User: The target is a thioredoxin domain-containing protein from Bacillaceae: MNNQTTINKAIYTFTPLCGTCQLAGKMLDIAKEVLPNASLEKVNLNYAKELAEEYQIQSVPCLILIKDNQPIEKIYAFHSVPYLVDQLKRITE

The starting binder is a nanobody, numbered sequentially along its chain: QVQLQESGGGLVQAGGSLRLSCAASGGTISRYVMGWFRQAPGKEREFVAASSRRLGFTYYADSVRGRFTISRDNAKNTVYLEMNSLKPEDTAVYYCAAAKSLSGLKLKEEDVDFWGQGTQVTVSS

This is the structural model for those sequences.
Amino acid sequence: MNNQTTINKAIYTFTPLCGTCQLAGKMLDIAKEVLPNASLEKVNLNYAKELAEEYQIQSVPCLILIKDNQPIEKIYAFHSVPYLVDQLKRITE
Amino acid sequence: QVQLQESGGGLVQAGGSLRLSCAASGGTISRYVMGWFRQAPGKEREFVAASSRRLGFTYYADSVRGRFTISRDNAKNTVYLEMNSLKPEDTAVYYCAAAKSLSGLKLKEEDVDFWGQGTQVTVSS
């Protein structure tokens, strides 16, 4: 009956012309190298308006963390690579 | 304007099962976070289950997790709540809910844009 797969992932939303998204994306790539088992999906928000509407994503870049099939965090301020590693750890364990 | 109509409620013995249906008209369920709330006599309406819009996740109140399953059939524009291992404390009017967006990360009563009229579920001991 309840054979639902447990999903843990990070959704990184961006647009191609967003300058700050290029740096944020690069920081995430580095954090992903530290945590290669972290599931990270990059979403071009221009083609995912429903995601922006559902979670009221106000700007890009935005990182959504999903733990145990539930969104647990919506992050706009990326700060540093160590910060992002800490955030990704929340969805790898 | 979206209209939601629940069906499938009724009287069932403890340990039994029911499947509730929520048929939508005037809009498509794929554009909404869909959920179920319930209200027992003398209590405030409480969250039961939700199905996210884009990401496809389902989540539940702790009191029903493992026993209830929410699902969608986009072709029939219908949302379901399969209720198993029912307990007398599940007795309530069950409401289908639709929300365009969430103020936080999970569906709350204040996010709901459209409500159904409710269907009674009574679980006898």

How does it sit on the target?

Advisor: It has no reliable placement, so its contacts are unknown. Every structure and binding outcome here is computed, not measured.

User: Would F57Y, in the binder's CDR2, outcompete the starting design?

Advisor: No, it is predicted to lose. The added hydroxyl leaves the binder without a settled pose, so contacts cannot say why.

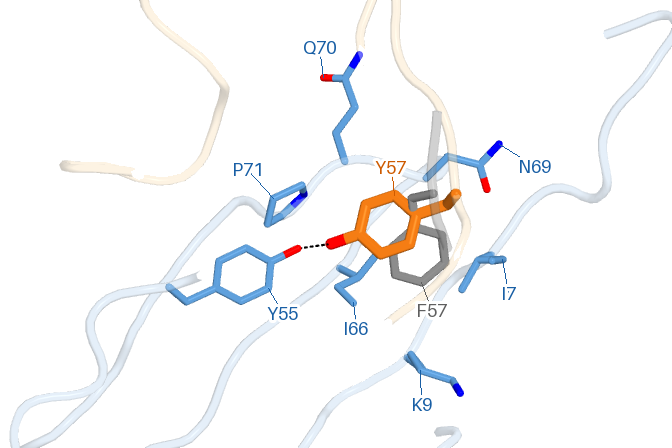
F57Y near target I7, Y55, I66 and P71, with the old side chain gray, the new one orange and target residues blue. Only one of the repeated predictions is pictured each time, with dashes for its possible hydrogen bonds; the text goes by what most predictions agree on, which may be fewer bonds.

User: Does S101Y, in CDR3, make a weaker or stronger partner?

Advisor: Weaker, the prediction suggests. With the large ring replacing serine, placement remains uncertain.

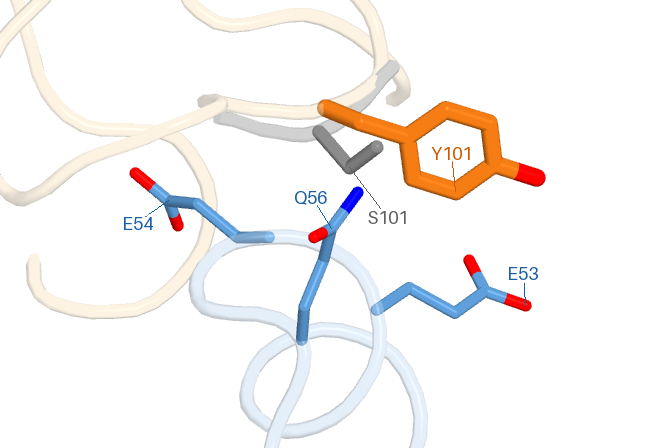
S101Y with target E53, E54 and Q56.

User: Would L55G, in CDR2, help or hurt?

Advisor: It is expected to hurt. Glycine removes a hydrophobic side chain and loosens the backbone, but no dependable pose shows whether either matters.

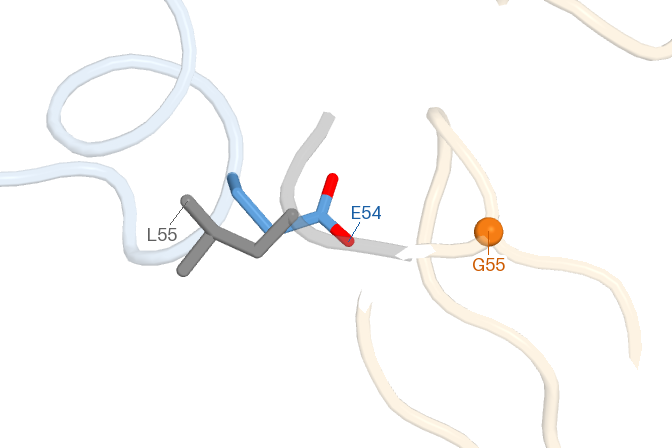
L55G with target E54, the old binder laid onto the new pose.

User: Is K106I, in CDR3, better, worse or the same for binding?

Advisor: About the same, as modelled. Removing the charge does not settle the binder, and the starting design stays.

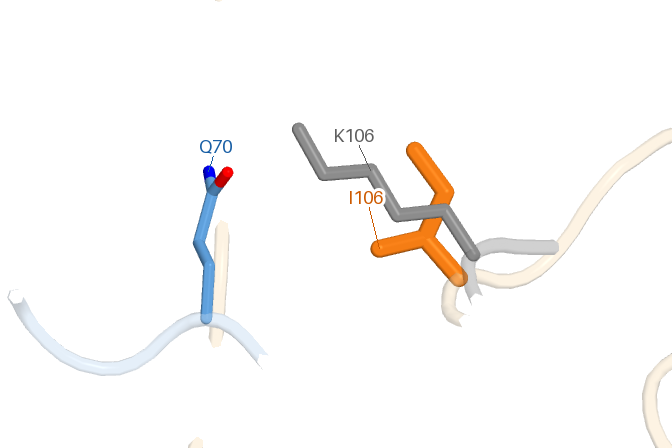
K106I with target Q70.

User: What is your estimate for T58Y, in CDR2: does it strengthen, weaken or preserve binding?

Advisor: It roughly preserves it, by this prediction. There is still no clear pose, and the mutation is not kept.

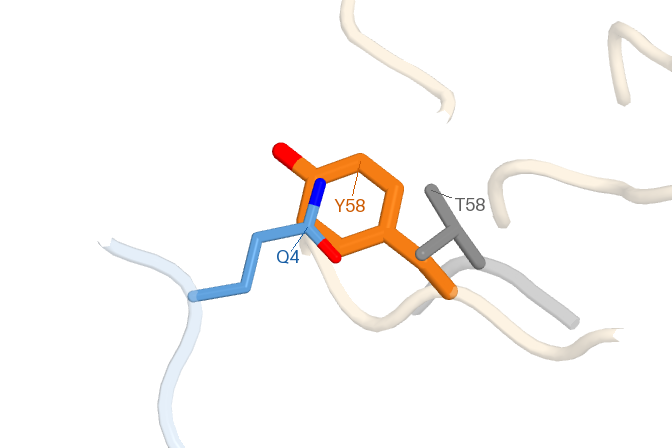
T58Y with target Q4.

User: Would R54T, also in CDR2, outcompete the starting design?

Advisor: Yes, by a wide predicted margin, and a credible pose appears. Binder T54 rests against the target's helical E50 and L51, and hydrogen-bonds to target E54 through both backbone and side chain. A short hydroxyl-bearing residue probably lets the loop lie close to the helix. This becomes the best design so far.

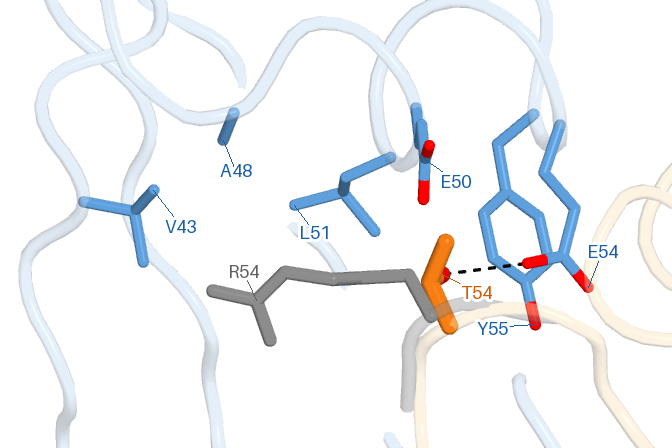
R54T with target E50, L51, E54 and Y55.

User: Binder F57 now lies against target I66, N69 and P71. Does F57L make a weaker or stronger partner?

Advisor: Stronger, it appears from the model. Leucine keeps those contacts and adds target I7. This largely hydrophobic patch seems to suit a branched aliphatic chain better than a ring, which also fits tyrosine's earlier loss. F57L is carried forward with R54T.

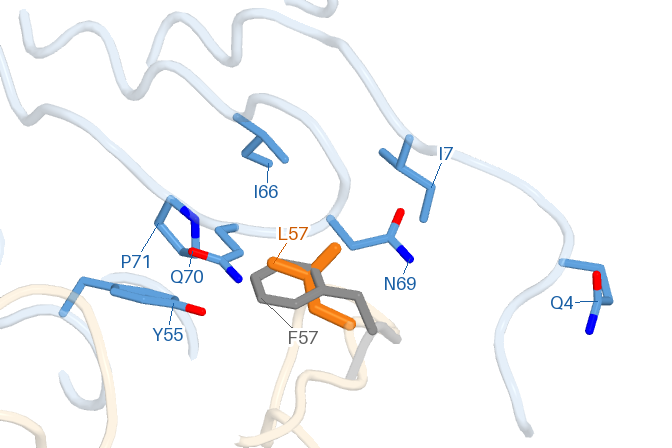
F57L with target I7, I66, N69 and P71.

User: Binder S101 touches target E54 and hydrogen-bonds to Q56. Would S101N help or hurt?

Advisor: The prediction is that it hurts. Asparagine touches Q56 but loses both the hydrogen bond and the E54 contact. Since tyrosine also lost, the position may need a small side chain.

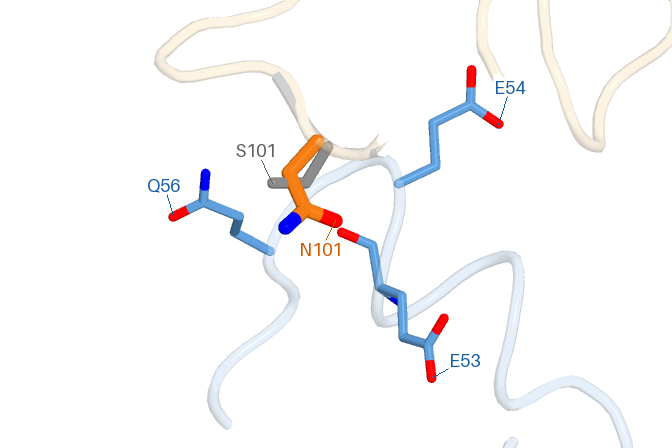
S101N with target E53, E54 and Q56.

User: Binder T54 has its contacts with target E50, L51 and E54. With L57 in place, is the reversal T54R better, worse or the same?

Advisor: Worse, as computed. Arginine touches target A48 and L51 and keeps the backbone bond to E54, but loses the side-chain bond and the E50 contact. Binder K100 also leaves target E53. Even beside an acidic helix, close fit apparently matters more here than positive charge.

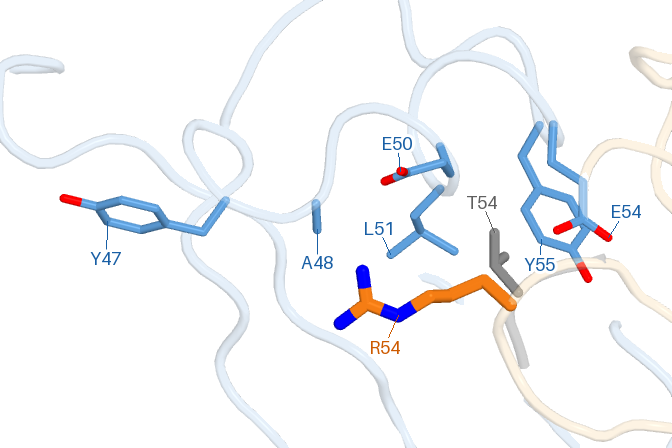
T54R with target A48, E50, L51 and E54.

User: Binder L105, in CDR3, lies along target P71, I72, E73 and K74. Does L105K strengthen, weaken or preserve binding?

Advisor: It weakens it greatly, by this prediction. Lysine only grazes target Q70, P71 and I72, and binder K106 loses its hold on Q70. New hydrogen bonds from binder T58 to target Q70 and binder Y59 to target Y55 do not compensate. This strand probably needs a nonpolar partner.

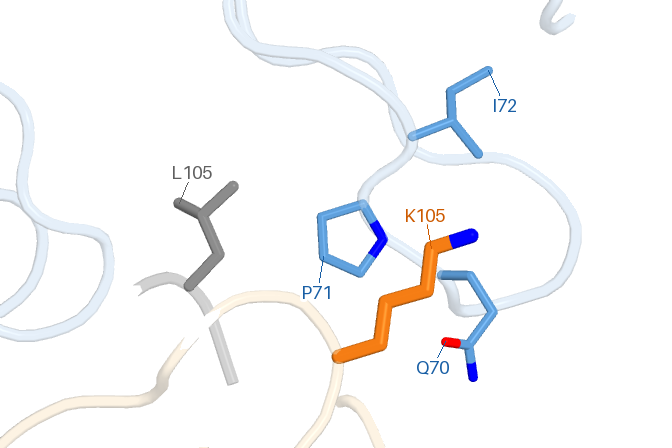
L105K with target Q70, P71 and I72, the old binder laid onto the new pose.

User: Would L105S, replacing that same leucine, outcompete the best design so far?

Advisor: No, it is predicted to lose heavily. Serine touches and hydrogen-bonds to target Q70, abandoning P71 through K74. Binder L57 loses target P71 and binder K106 loses Q70, although binder S52 gains bonds to target E54 and Y55. Extra polar bonds seem a poor substitute for leucine's packing.

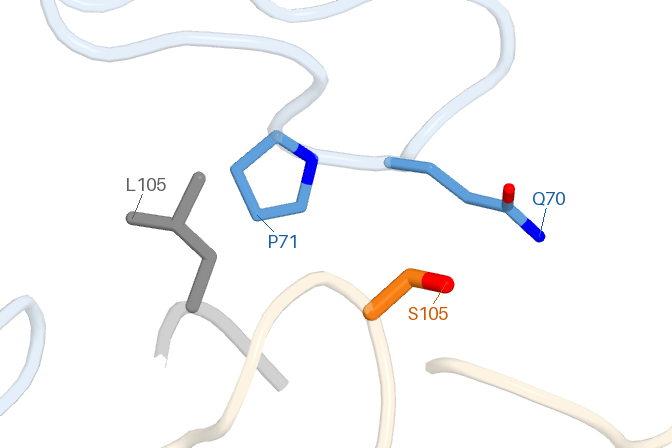
L105S with target Q70 and P71, the old binder laid onto the new pose.

User: Binder K106 sits against target Q70 and hydrogen-bonds to it. Does K106L make a weaker or stronger partner?

Advisor: Stronger, according to the prediction, so it joins the best design so far. Leucine gives up the bond and only brushes target Q70 and P71, so contacts do not explain the gain. Isoleucine made little difference here, but in a binder with no settled pose.

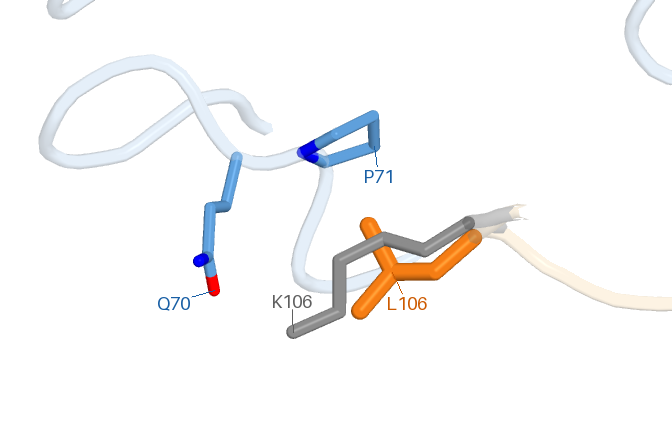
K106L with target Q70 and P71.

User: Binder Y59, in CDR2, leans on target Q70. Would Y59R help or hurt?

Advisor: It is expected to hurt. Arginine still meets Q70, and binder L105 picks up target K74, so the contacts offer no clear reason. Perhaps a rigid ring suits this spot better than a flexible, charged chain.

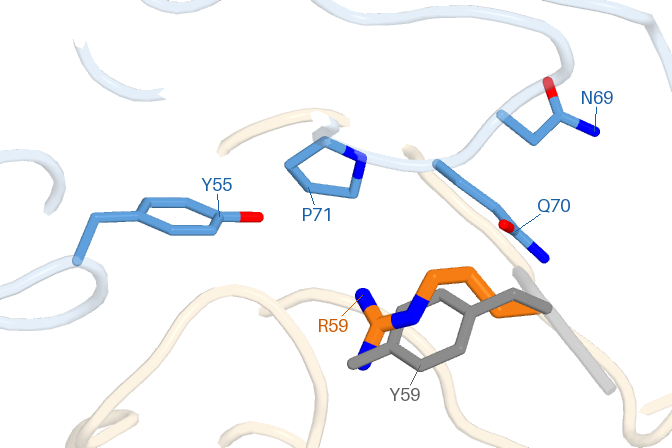
Y59R with target Y55, N69, Q70 and P71.

User: In the best design so far, binder L105 covers target P71, I72 and E73. Is L105A better, worse or the same?

Advisor: Far worse, as modelled. Alanine keeps P71 and I72 but misses E73. Binder Y59 gains target P71, while binder L102 loses its backbone bond to target Q56. Taken with lysine and serine, this suggests the position needs both bulk and hydrophobicity.

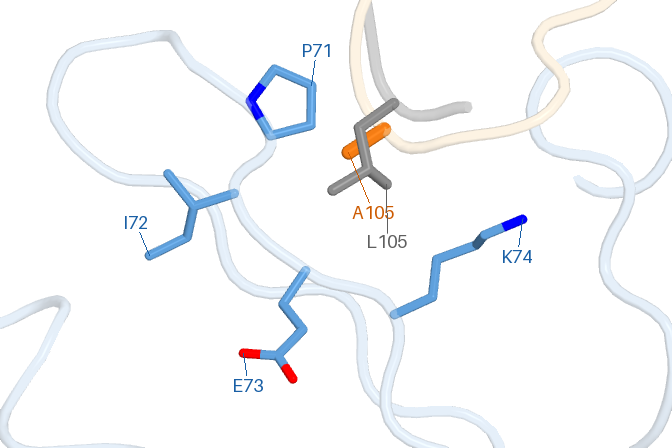
L105A with target P71, I72, E73 and K74.

User: Binder T58 just skims target N69. Does T58Q strengthen, weaken or preserve binding?

Advisor: It preserves it, by this computed estimate. Glutamine only grazes target Q4 and N69. Tyrosine was neutral too, so the position is probably peripheral. Threonine stays.

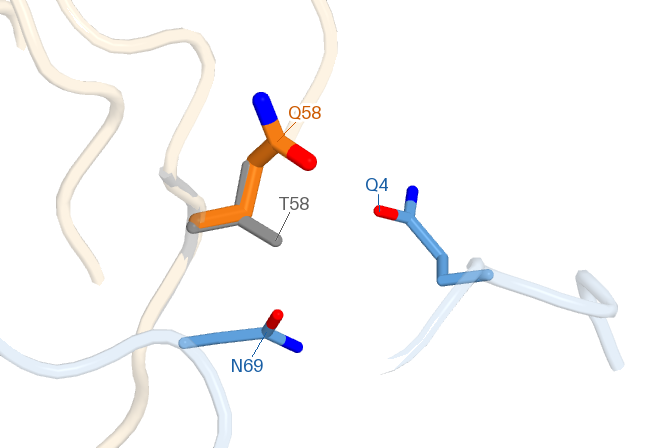
T58Q with target Q4 and N69.

User: Binder L106 lightly touches target Q70 and P71. Would L106F outcompete the best design so far?

Advisor: No, it would be expected to lose. Phenylalanine brushes only Q70, while binder Y60 gains contact with target Q4. Such faint contacts explain little, though hydrophobicity alone does not seem to be enough.

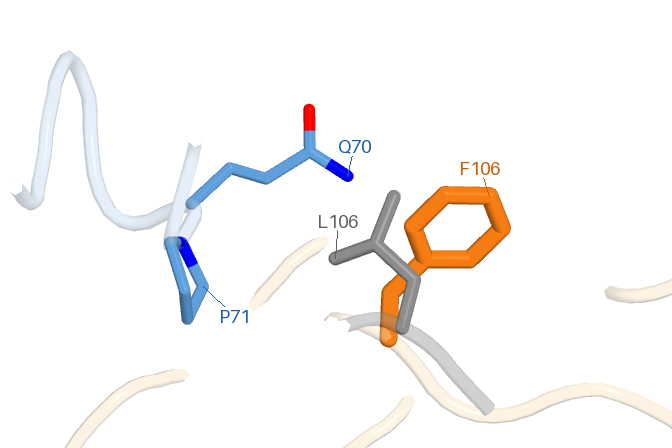
L106F with target Q70 and P71.

User: Which design is best overall?

Advisor: The one carrying R54T, F57L and K106L, which has a confidently modelled interface and is predicted to bind far better than the start: QVQLQESGGGLVQAGGSLRLSCAASGGTISRYVMGWFRQAPGKEREFVAASSRTLGLTYYADSVRGRFTISRDNAKNTVYLEMNSLKPEDTAVYYCAAAKSLSGLLLKEEDVDFWGQGTQVTVSS

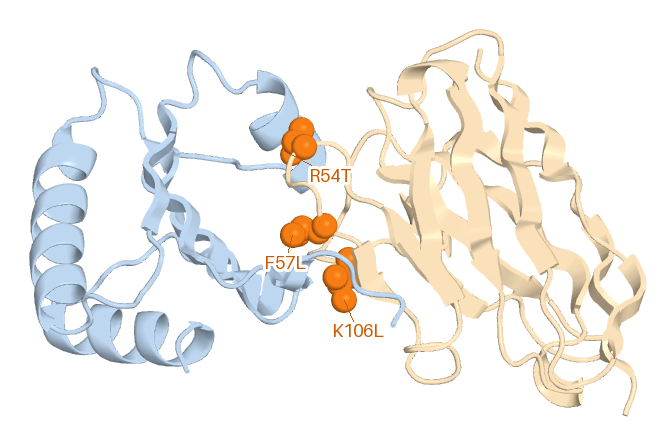
The final complex, with the target pale blue, the binder pale orange and side chains that differ from the start as orange spheres.

User: What does this target want from a binder?

Advisor: The predictions favor a close polar fit to its helix and aliphatic packing on the neighboring strands.

At the helix, target E54 is the hub. Binder T54 hydrogen-bonds to it, as do the backbones of binder R53 and L102, while binder V33 and S101 press against it. Binder R53 also forms a salt bridge with target E53, and binder S101 and L102 bond to target Q56. Small hydroxyl-bearing side chains are favored at binder 54 and 101.

Leucines supply the hydrophobic contacts: binder L55 on target I11, L51 and Y55, binder L57 on target I7, I66 and P71, binder L102 on target Y55, and binder L105 along target P71 to E73. Leucine is also preferred at binder 106 and tyrosine at 59, for less clear reasons, while 58 appears tolerant.

The predictions argue against arginine at binder 54 or 59, glycine at 55, rings at 57 or 106, larger residues at 101 and, above all, a small or charged replacement for L105.